Q: How can a nanobody grip a surface that mixes greasy side chains with charged ones, spread over helix, strand and loop? The target is a DUF551 domain-containing protein.

Target sequence: MSQLDWMSGDTKPDRQGYYETRYDTGCTAITLYSVLGWMPVKTPGNMVSWRPLPPAVEKEEAERHIQELRAAQSHIPMDY

Starting nanobody: QVQLVETGGGSVQAGDSLTLSCAASERTSSIVPMGWYRQVPGKEREPVAALLISDGRTNYADSVEGRFTISRDNAKNTMYLRMSSLKPEDTAVYYCAAVYIDPGGHFNSYWGQGTQVTVSS

Predicted starting complex, target first:
Amino acid sequence: MSQLDWMSGDTKPDRQGYYETRYDTGCTAITLYSVLGWMPVKTPGNMVSWRPLPPAVEKEEAERHIQELRAAQSHIPMDY
Amino acid sequence: QVQLVETGGGSVQAGDSLTLSCAASERTSSIVPMGWYRQVPGKEREPVAALLISDGRTNYADSVEGRFTISRDNAKNTMYLRMSSLKPEDTAVYYCAAVYIDPGGHFNSYWGQGTQVTVSS
């Protein structure tokens, strides 16, 4: 059982990070919230709620995203 | 530390177009999203447009969808916001922002000093 309940989609997290988001279609996704708001996901529907992720899961998602970003830039001559 | 510099702001009339640019001072490989937000004095800041670096997906505020286009020049580490069909309610200070994940998994956000856009009726 999660330590935290779902928060209304009308509210915003207090800090940037990855969160679990839930949609009016019943689907869920792991979605980045930042100073730029919620980032787009391919999950159909409108977001209706969100909740924090366990720290280990959030860290894994961040690492995966960094690796994905580096792979997308592997053929471009850019410094890391 | 990344520094962002906005250019392209100014005063225009309703219906005009304007393109904002945002250049990063350094190359960065760990920027997750880049985008724009705006602030009208006395109101909370509002996200305007965001671009996810990993796959290029974009998101726009409802108030600007269909009128504004965010794009990025991957080779120049520069982001653009093309604003068309401008309205007086688009008047605000526009800030570009970048969200960076450091090797420790912590989020850092960077933003510029802002550029004023004023739209007269």
């Amino acid at each position: 059982m999660s330590q935290l309940d779902w928060m209304s989609g009308d509210t915003k997290p207090d800090r940037q990070g990855y969160y679990e988001t839930r949609y009016d279609t019943g689907c869920t996704a792991i979605t980045l919230y930042s100073v730029l708001g919620w980032m787009p996901v391919k999950t159909p529907g409108n977001m209706v709620s969100w909740r924090p992720l366990p720290p280990a899961v959030e860290k894994e998602e961040a690492e995966r995203h960094i690796q994905e970003l580096r792979a997308a830039q592997s053929h471009i001559p850019m410094d890391y | 530390q990344v520094q962002l510099v906005e250019t392209g702001g100014g005063s225009v009339q309703a219906g005009d177009s304007l393109t904002l640019s945002c250049a990063a001072s350094e190359r960065t490989s760990s920027i997750v999203p880049m985008g724009w937000y705006r602030q009208v004095p006395g109101k909370e800041r509002e996200p305007v447009a965001a671009l996810l670096i990993s796959d290029g997906r974009t998101n726009y505020a409802d108030s600007v969808e269909g009128r504004f286009t965010i794009s990025r020049d991957n080779a120049k580490n520069t982001m653009y916001l093309r604003m068309s069909s401008l309205k007086p309610e688009d008047t605000a200070v526009y800030y570009c922002a970048a969200v960076y994940i450091d090797p420790g998994g912590h989020f850092n956000s960077y933003w510029g000093q802002g550029t004023q856009v004023t739209v007269s009726s």

A: It has to cover nonpolar groups without crowding them or stranding polar ones away from water. All structures and binding effects here are computed, not measured. Numbering runs sequentially along each chain, with no antibody scheme. Mutations are always in the nanobody, and each candidate is built on and compared with the reference, the best design so far.

Q: What do Ser30 to Phe and Gly35 to Pro do in CDR1?

A: Ser30 grazes target Leu69, and Gly35 grazes target Leu36. The pair is predicted to be damaging and is dropped. No reliable binding arrangement emerges. Proline may distort the strand, or the ring may fit poorly, but their effects cannot be separated.

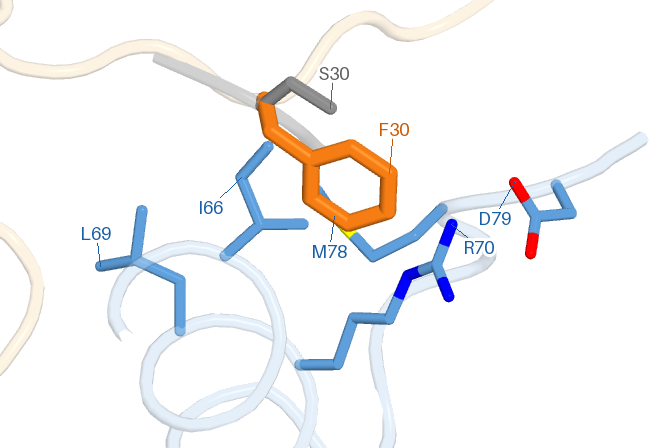
Ser30 to Phe near target Ile66, Leu69 and Arg70, with the old side chain gray, the new one orange and target residues blue. Dashes in these pictures mark polar contacts in a single prediction; some don't hold up in repeat predictions, and the text doesn't count them.

Q: And Phe107 to Gly with Asn108 to Ala, in CDR3?

A: Phe107 lies against target Gln16, Gly17, Tyr18 and Leu32, while Asn108 has no lasting partner. The calculation disfavors this candidate, and its placement on the target becomes uncertain. Losing the broad aromatic face is the likelier cause, though both residues change.

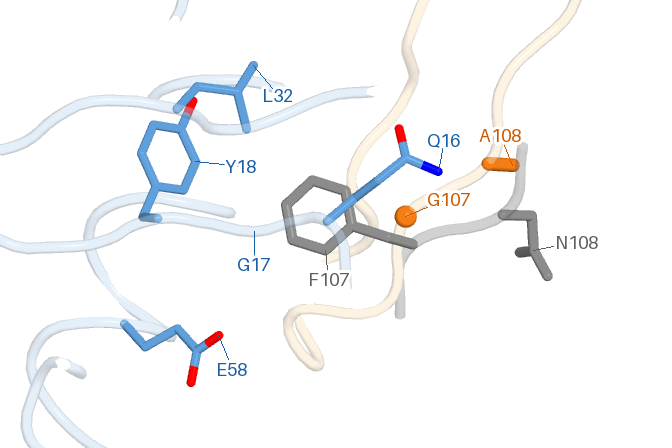
Phe107 to Gly and Asn108 to Ala, with target Gln16, Gly17, Tyr18 and Leu32.

Q: What about Leu52 to Met in CDR2?

A: Leu52 rests on target Met39. The mutation is predicted to be tolerated, without gain, so leucine stays. Methionine also reaches target Pro40, but its flexibility may offset the extra contact.

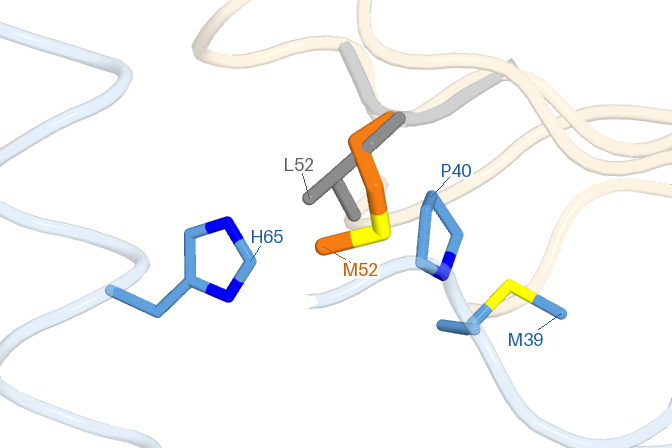
Leu52 to Met beside target Met39 and Pro40.

Q: How do Ile31 to Val, Pro33 to Val and Ser54 to Val fare together?

A: In CDR1, Ile31 brushes target Leu69 and Pro33 covers target Leu36 and Met39. Ser54, in CDR2, has no stable contact. The trio is predicted to be advantageous and becomes the reference. Val31 still brushes Leu69, Val33 keeps Met39, and Val54 meets target Glu68 and Leu69. Nanobody Tyr37 gains Leu36, while nanobody Asn59 leaves target Pro40. New nonpolar cover on the helix plausibly helps, but no mutation is isolated.

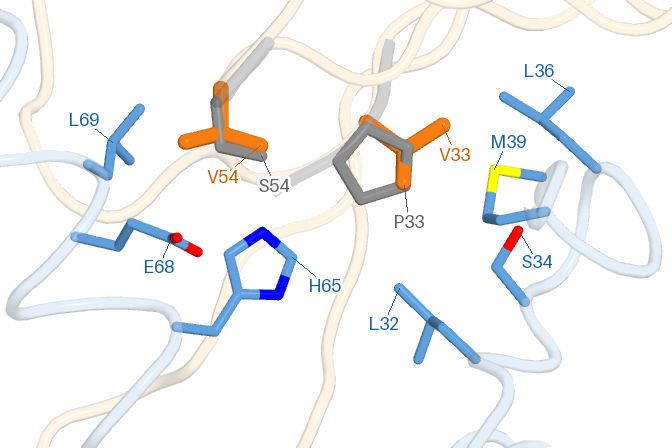
Pro33 to Val and Ser54 to Val, with target Leu36, Met39, Glu68 and Leu69.

Q: Does Arg27 to Tyr in CDR1 matter?

A: Arg27 leans on Tyr80, the target's last residue. The calculation is indifferent, and the reference stands. Tyr27 finds no regular partner, suggesting that this terminal contact contributes little.

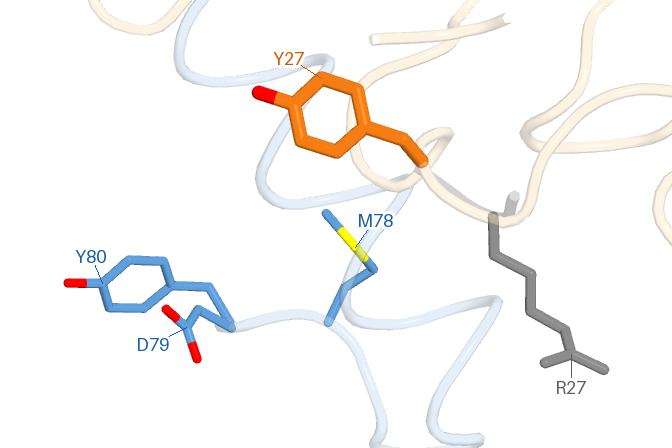
Arg27 to Tyr near target Met78, Asp79 and Tyr80.

Q: What of Ser29 to Tyr in CDR1 with Asn59 to Val in CDR2?

A: Ser29 skims target Ile66, Leu69, Arg70 and Gln73, and Asn59 hydrogen-bonds to the backbone of target Trp38. The pair is predicted to be neutral and is not kept. Tyr29 meets target Tyr80, and Val59 trades the hydrogen bond for packing against target Pro40. Both may matter little, or they may cancel.

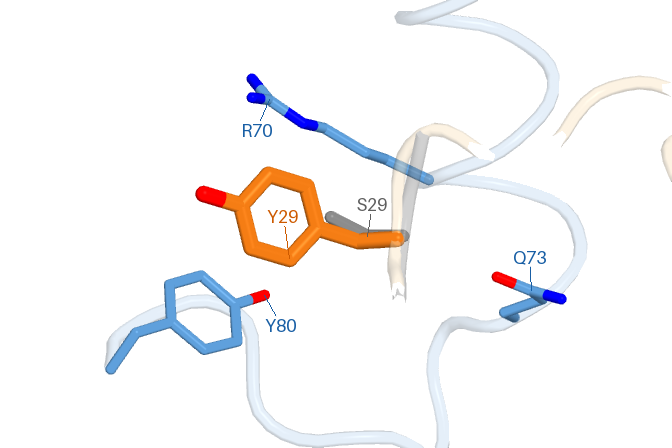
Ser29 to Tyr, with target Arg70, Gln73 and Tyr80.

Q: Suppose Arg57 goes to Gly in CDR2, and His106 to Arg in CDR3?

A: Arg57 runs along target Pro40, Val41 and Lys42, hydrogen-bonding to the Pro40 backbone. His106 has no consistent contact. Both together are predicted to be tolerated, leaving the reference unchanged. Gly57 only grazes Pro40, and Arg106 stays unengaged. Perhaps the lost contacts are too exposed to water to be worth much.

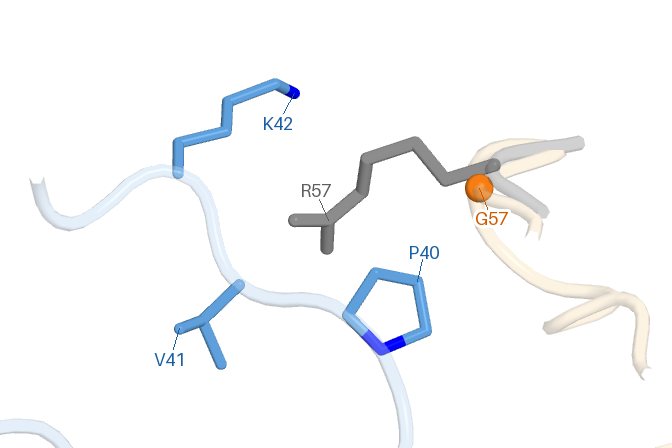
Arg57 to Gly beside target Pro40, Val41 and Lys42.

Q: How about Ser30 to Asn with Gly105 to Leu?

A: Ser30 lightly touches target Ile66 and Leu69, while Gly105, in CDR3, holds nothing steadily. The calculation favors this candidate, which becomes the reference. Asn30 touches as lightly as serine, but Leu105 settles on target Lys59, Ala62 and Glu63. Leucine probably contributes by covering alanine and the carbon stems of its charged neighbors, although Asn30 may share the credit.

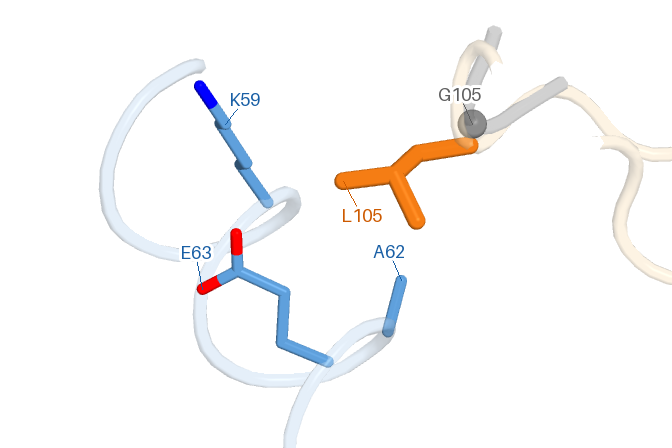
Gly105 to Leu, with target Lys59, Ala62 and Glu63.

Q: What if Leu52 to Met is paired with Ile53 to Pro in CDR2?

A: Leu52 contacts target Met39, and Ile53 target Leu69. No net change is predicted, so neither is adopted. Met52 again adds target Pro40, while Pro53 loosens on Leu69. Nanobody Val32 and Val33 gain target Leu32, and Val33 gains target Leu36 as nanobody Tyr37 loses it. Packing seems merely redistributed.

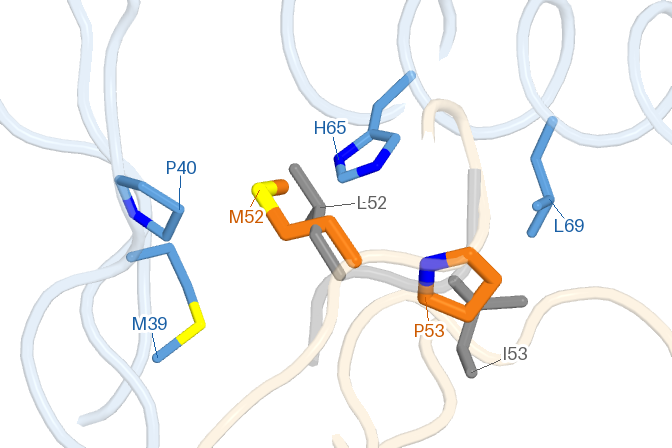
Leu52 to Met and Ile53 to Pro, with target Met39, Pro40 and Leu69.

Q: And Ala50 to Leu in CDR2 with Ser109 to Ala in CDR3?

A: Ala50 sits against target Leu36 and Met39, and Ser109 brushes target Gln16 and Val35. This candidate is predicted to be severely damaging and is discarded. Leu50 retains only Leu36, and Ala109 brushes only Val35. Despite some new contacts nearby, nanobody Pro47 loses Leu36, Asn59 loses its hydrogen bond, and Leu105 leaves target Lys59. Leucine may be too large for the space, shifting the interface, though the lost serine hydroxyl could contribute.

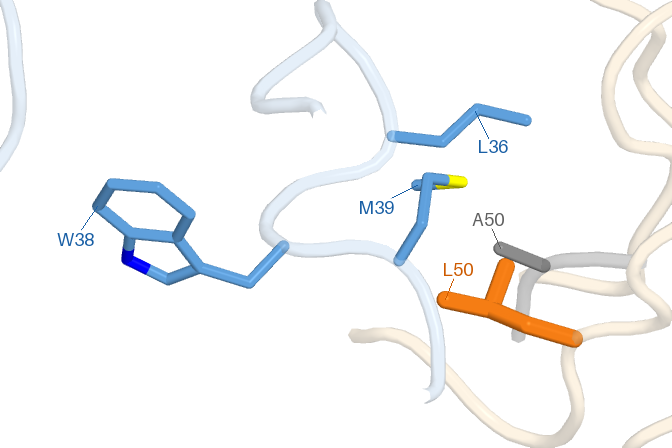
Ala50 to Leu beside target Leu36, Trp38 and Met39.

Q: What follows from Arg27 to Leu and Leu105 to Phe?

A: Arg27 now lacks a steady partner, and Leu105 covers target Lys59, Ala62 and Glu63. The pair is predicted to be tolerated but is not carried forward. Leu27 stays free, Phe105 covers the same residues, and nanobody Ile101 gains target Tyr18. Leucine apparently suffices for this patch.

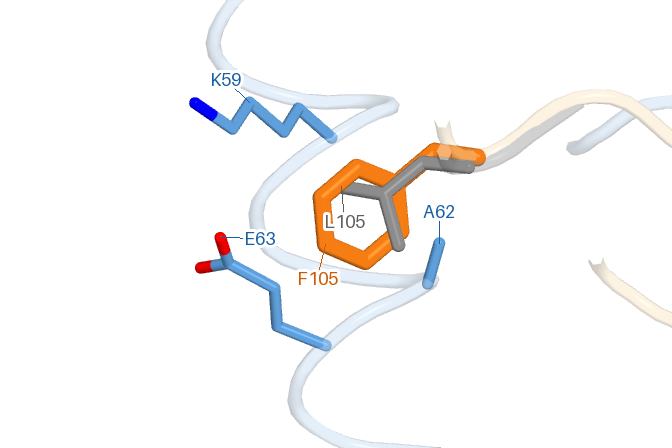
Leu105 to Phe against target Lys59, Ala62 and Glu63.

Q: Then Asn30 to Trp with Leu105 to Tyr?

A: Asn30 skims target Ile66 and Leu69, and Leu105 occupies that same helical patch. The calculation rates this level with the reference, which remains. Both replacements keep the old contacts, so their extra bulk probably faces water.

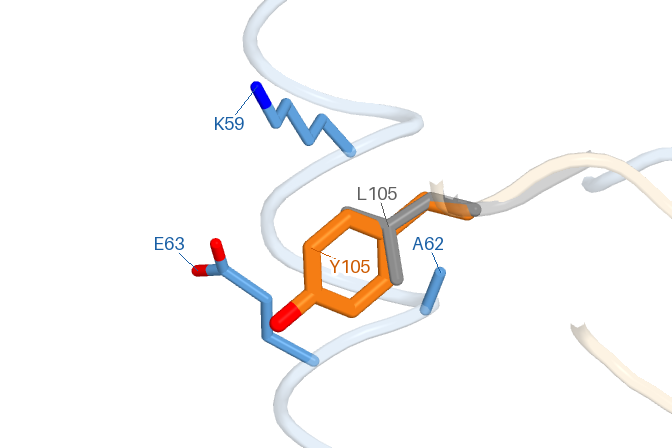
Leu105 to Tyr against target Lys59, Ala62 and Glu63.

Q: How do Ser29 to Ala and Ser109 to Tyr compare?

A: Ser29 grazes target Leu69 and Gln73, and Ser109 grazes target Gln16 and Val35. The predicted effect is neutral, and both serines stay. Ala29 loses touch, while Tyr109 packs against Val35. These look like edge positions with room for variation.

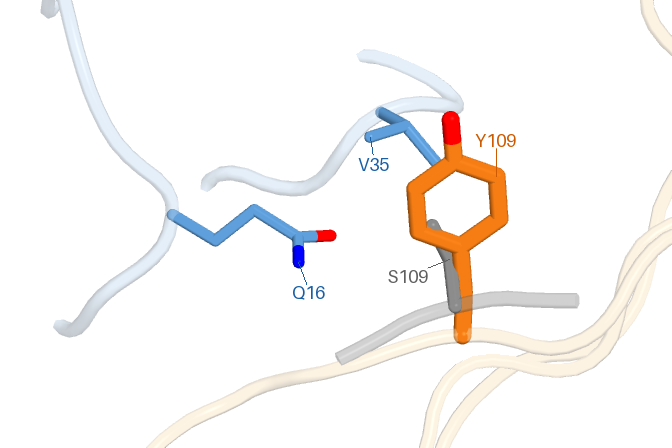
Ser109 to Tyr near target Gln16 and Val35.

Q: What about Ser29 to Thr with Val32 to Phe, both in CDR1?

A: Ser29 has those same light contacts, and Val32 rests on target His65. The candidate is disfavored by the calculation and set aside. Thr29 brushes target Gln73, and Phe32 spreads across target Leu32, His65, Ile66 and Leu69. Target Leu36 passes from nanobody Tyr37 to Val33. The richer contacts do not explain the loss, though the ring may crowd the site.

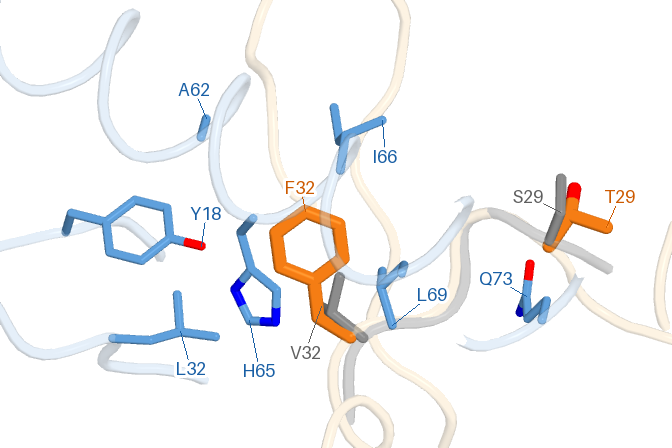
Val32 to Phe and Ser29 to Thr, with target Leu32, His65, Ile66, Leu69 and Gln73.

Q: And Ile53 to Pro alongside Ile101 to Leu in CDR3?

A: Ile53 lies on target Leu69, and Ile101 on target Ala62 and Ile66. The combination is predicted to be advantageous, giving a new reference. Pro53 only grazes Leu69, while Leu101 adds target Tyr18. Nanobody Val32, Val33 and Val54 gain target Leu32, Leu36 and His65 respectively, although nanobody Val99 and Leu105 shed contacts. Since Pro53 brought no gain alongside Met52, leucine's different branching is the likelier, unproven, explanation.

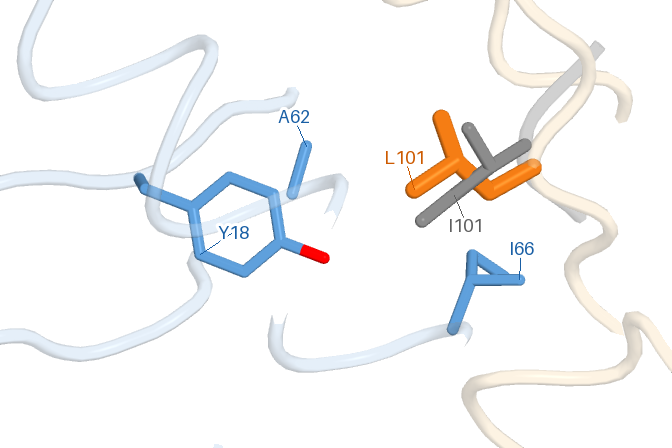
Ile101 to Leu among target Tyr18, Ala62 and Ile66.

Q: What does Asn59 to Val do alone?

A: Asn59 hydrogen-bonds to the target Trp38 backbone and touches target Pro40. The calculation favors the mutation, and it joins the reference. Val59 keeps only the Pro40 packing, and nanobody Arg57 loses its hydrogen bond to that proline. Valine may suit the nonpolar ring while costing less to remove from water. Its earlier neutral showing could reflect Tyr29 or the different surrounding sequence.

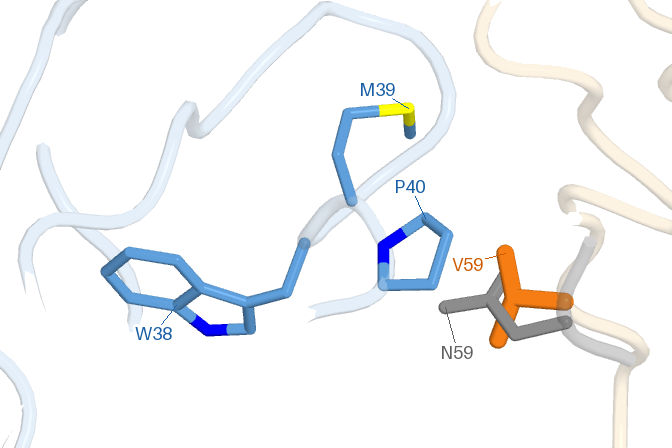
Asn59 to Val beside target Trp38, Met39 and Pro40.

Q: What of Val33 to Pro with Ala97 to Gly in CDR3?

A: Val33 covers target Leu36 and Met39, and Ala97 also meets Leu36. The calculation strongly disfavors the pair, so the reference holds. Pro33 keeps both partners and adds target Leu32, but Gly97 scarcely reaches Leu36. Nanobody Tyr37 loses Leu36 too, and Ser109 leaves target Val35, despite new contacts elsewhere. Removing alanine's methyl group may open a cavity, though restoring proline could also be costly.

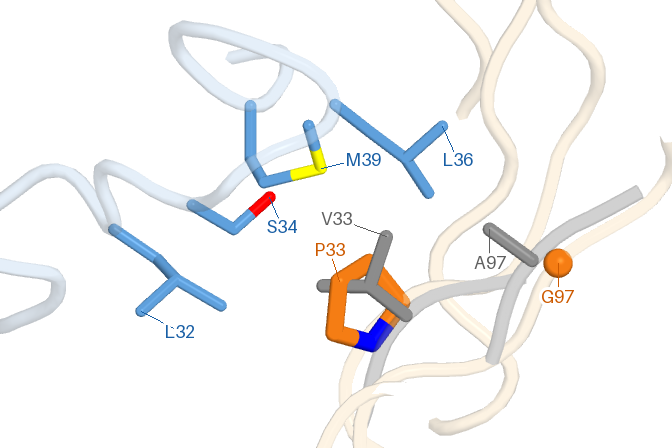
Val33 to Pro and Ala97 to Gly, with target Leu32, Leu36 and Met39.

Q: Which design comes out best?

A: The one carrying Asn30, Val31, Val33, Pro53, Val54, Val59, Leu101 and Leu105. The calculation favors it greatly over the start and models its interface with confidence.

Final sequence: QVQLVETGGGSVQAGDSLTLSCAASERTSNVVVMGWYRQVPGKEREPVAALLPVDGRTVYADSVEGRFTISRDNAKNTMYLRMSSLKPEDTAVYYCAAVYLDPGLHFNSYWGQGTQVTVSS

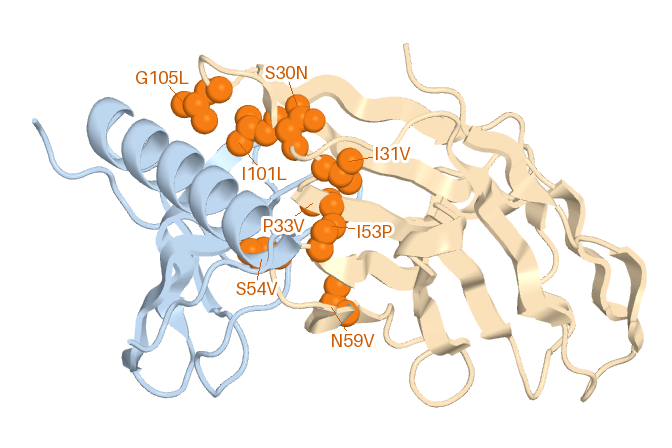
The final complex, with the target pale blue, the nanobody pale orange and side chains that differ from the start as orange spheres.

Q: So what does this target want from a binder?

A: The predictions favor closely fitted nonpolar packing. Target Leu36 and Met39 are enclosed by nanobody Val33, Tyr37, Pro47, Ala50, Leu52 and Ala97, with Val59 on neighboring target Pro40. The target helix from Glu58 to Leu69 suits the aliphatic Val32, Val54, Leu101 and Leu105, with aromatics tolerated at 105. Nanobody Phe107 supplies an aromatic face for target Gln16 to Tyr18 and Leu32.

With the caveat that these changes came in pairs, the predictions argue against bulk at nanobody positions 32 and 50, glycine at 97 or 107, and proline at 35. Nanobody positions 27, 57 and 109 appear permissive. Extra contacts alone earn little in the calculation, which seems to favor side chains sized to the space available.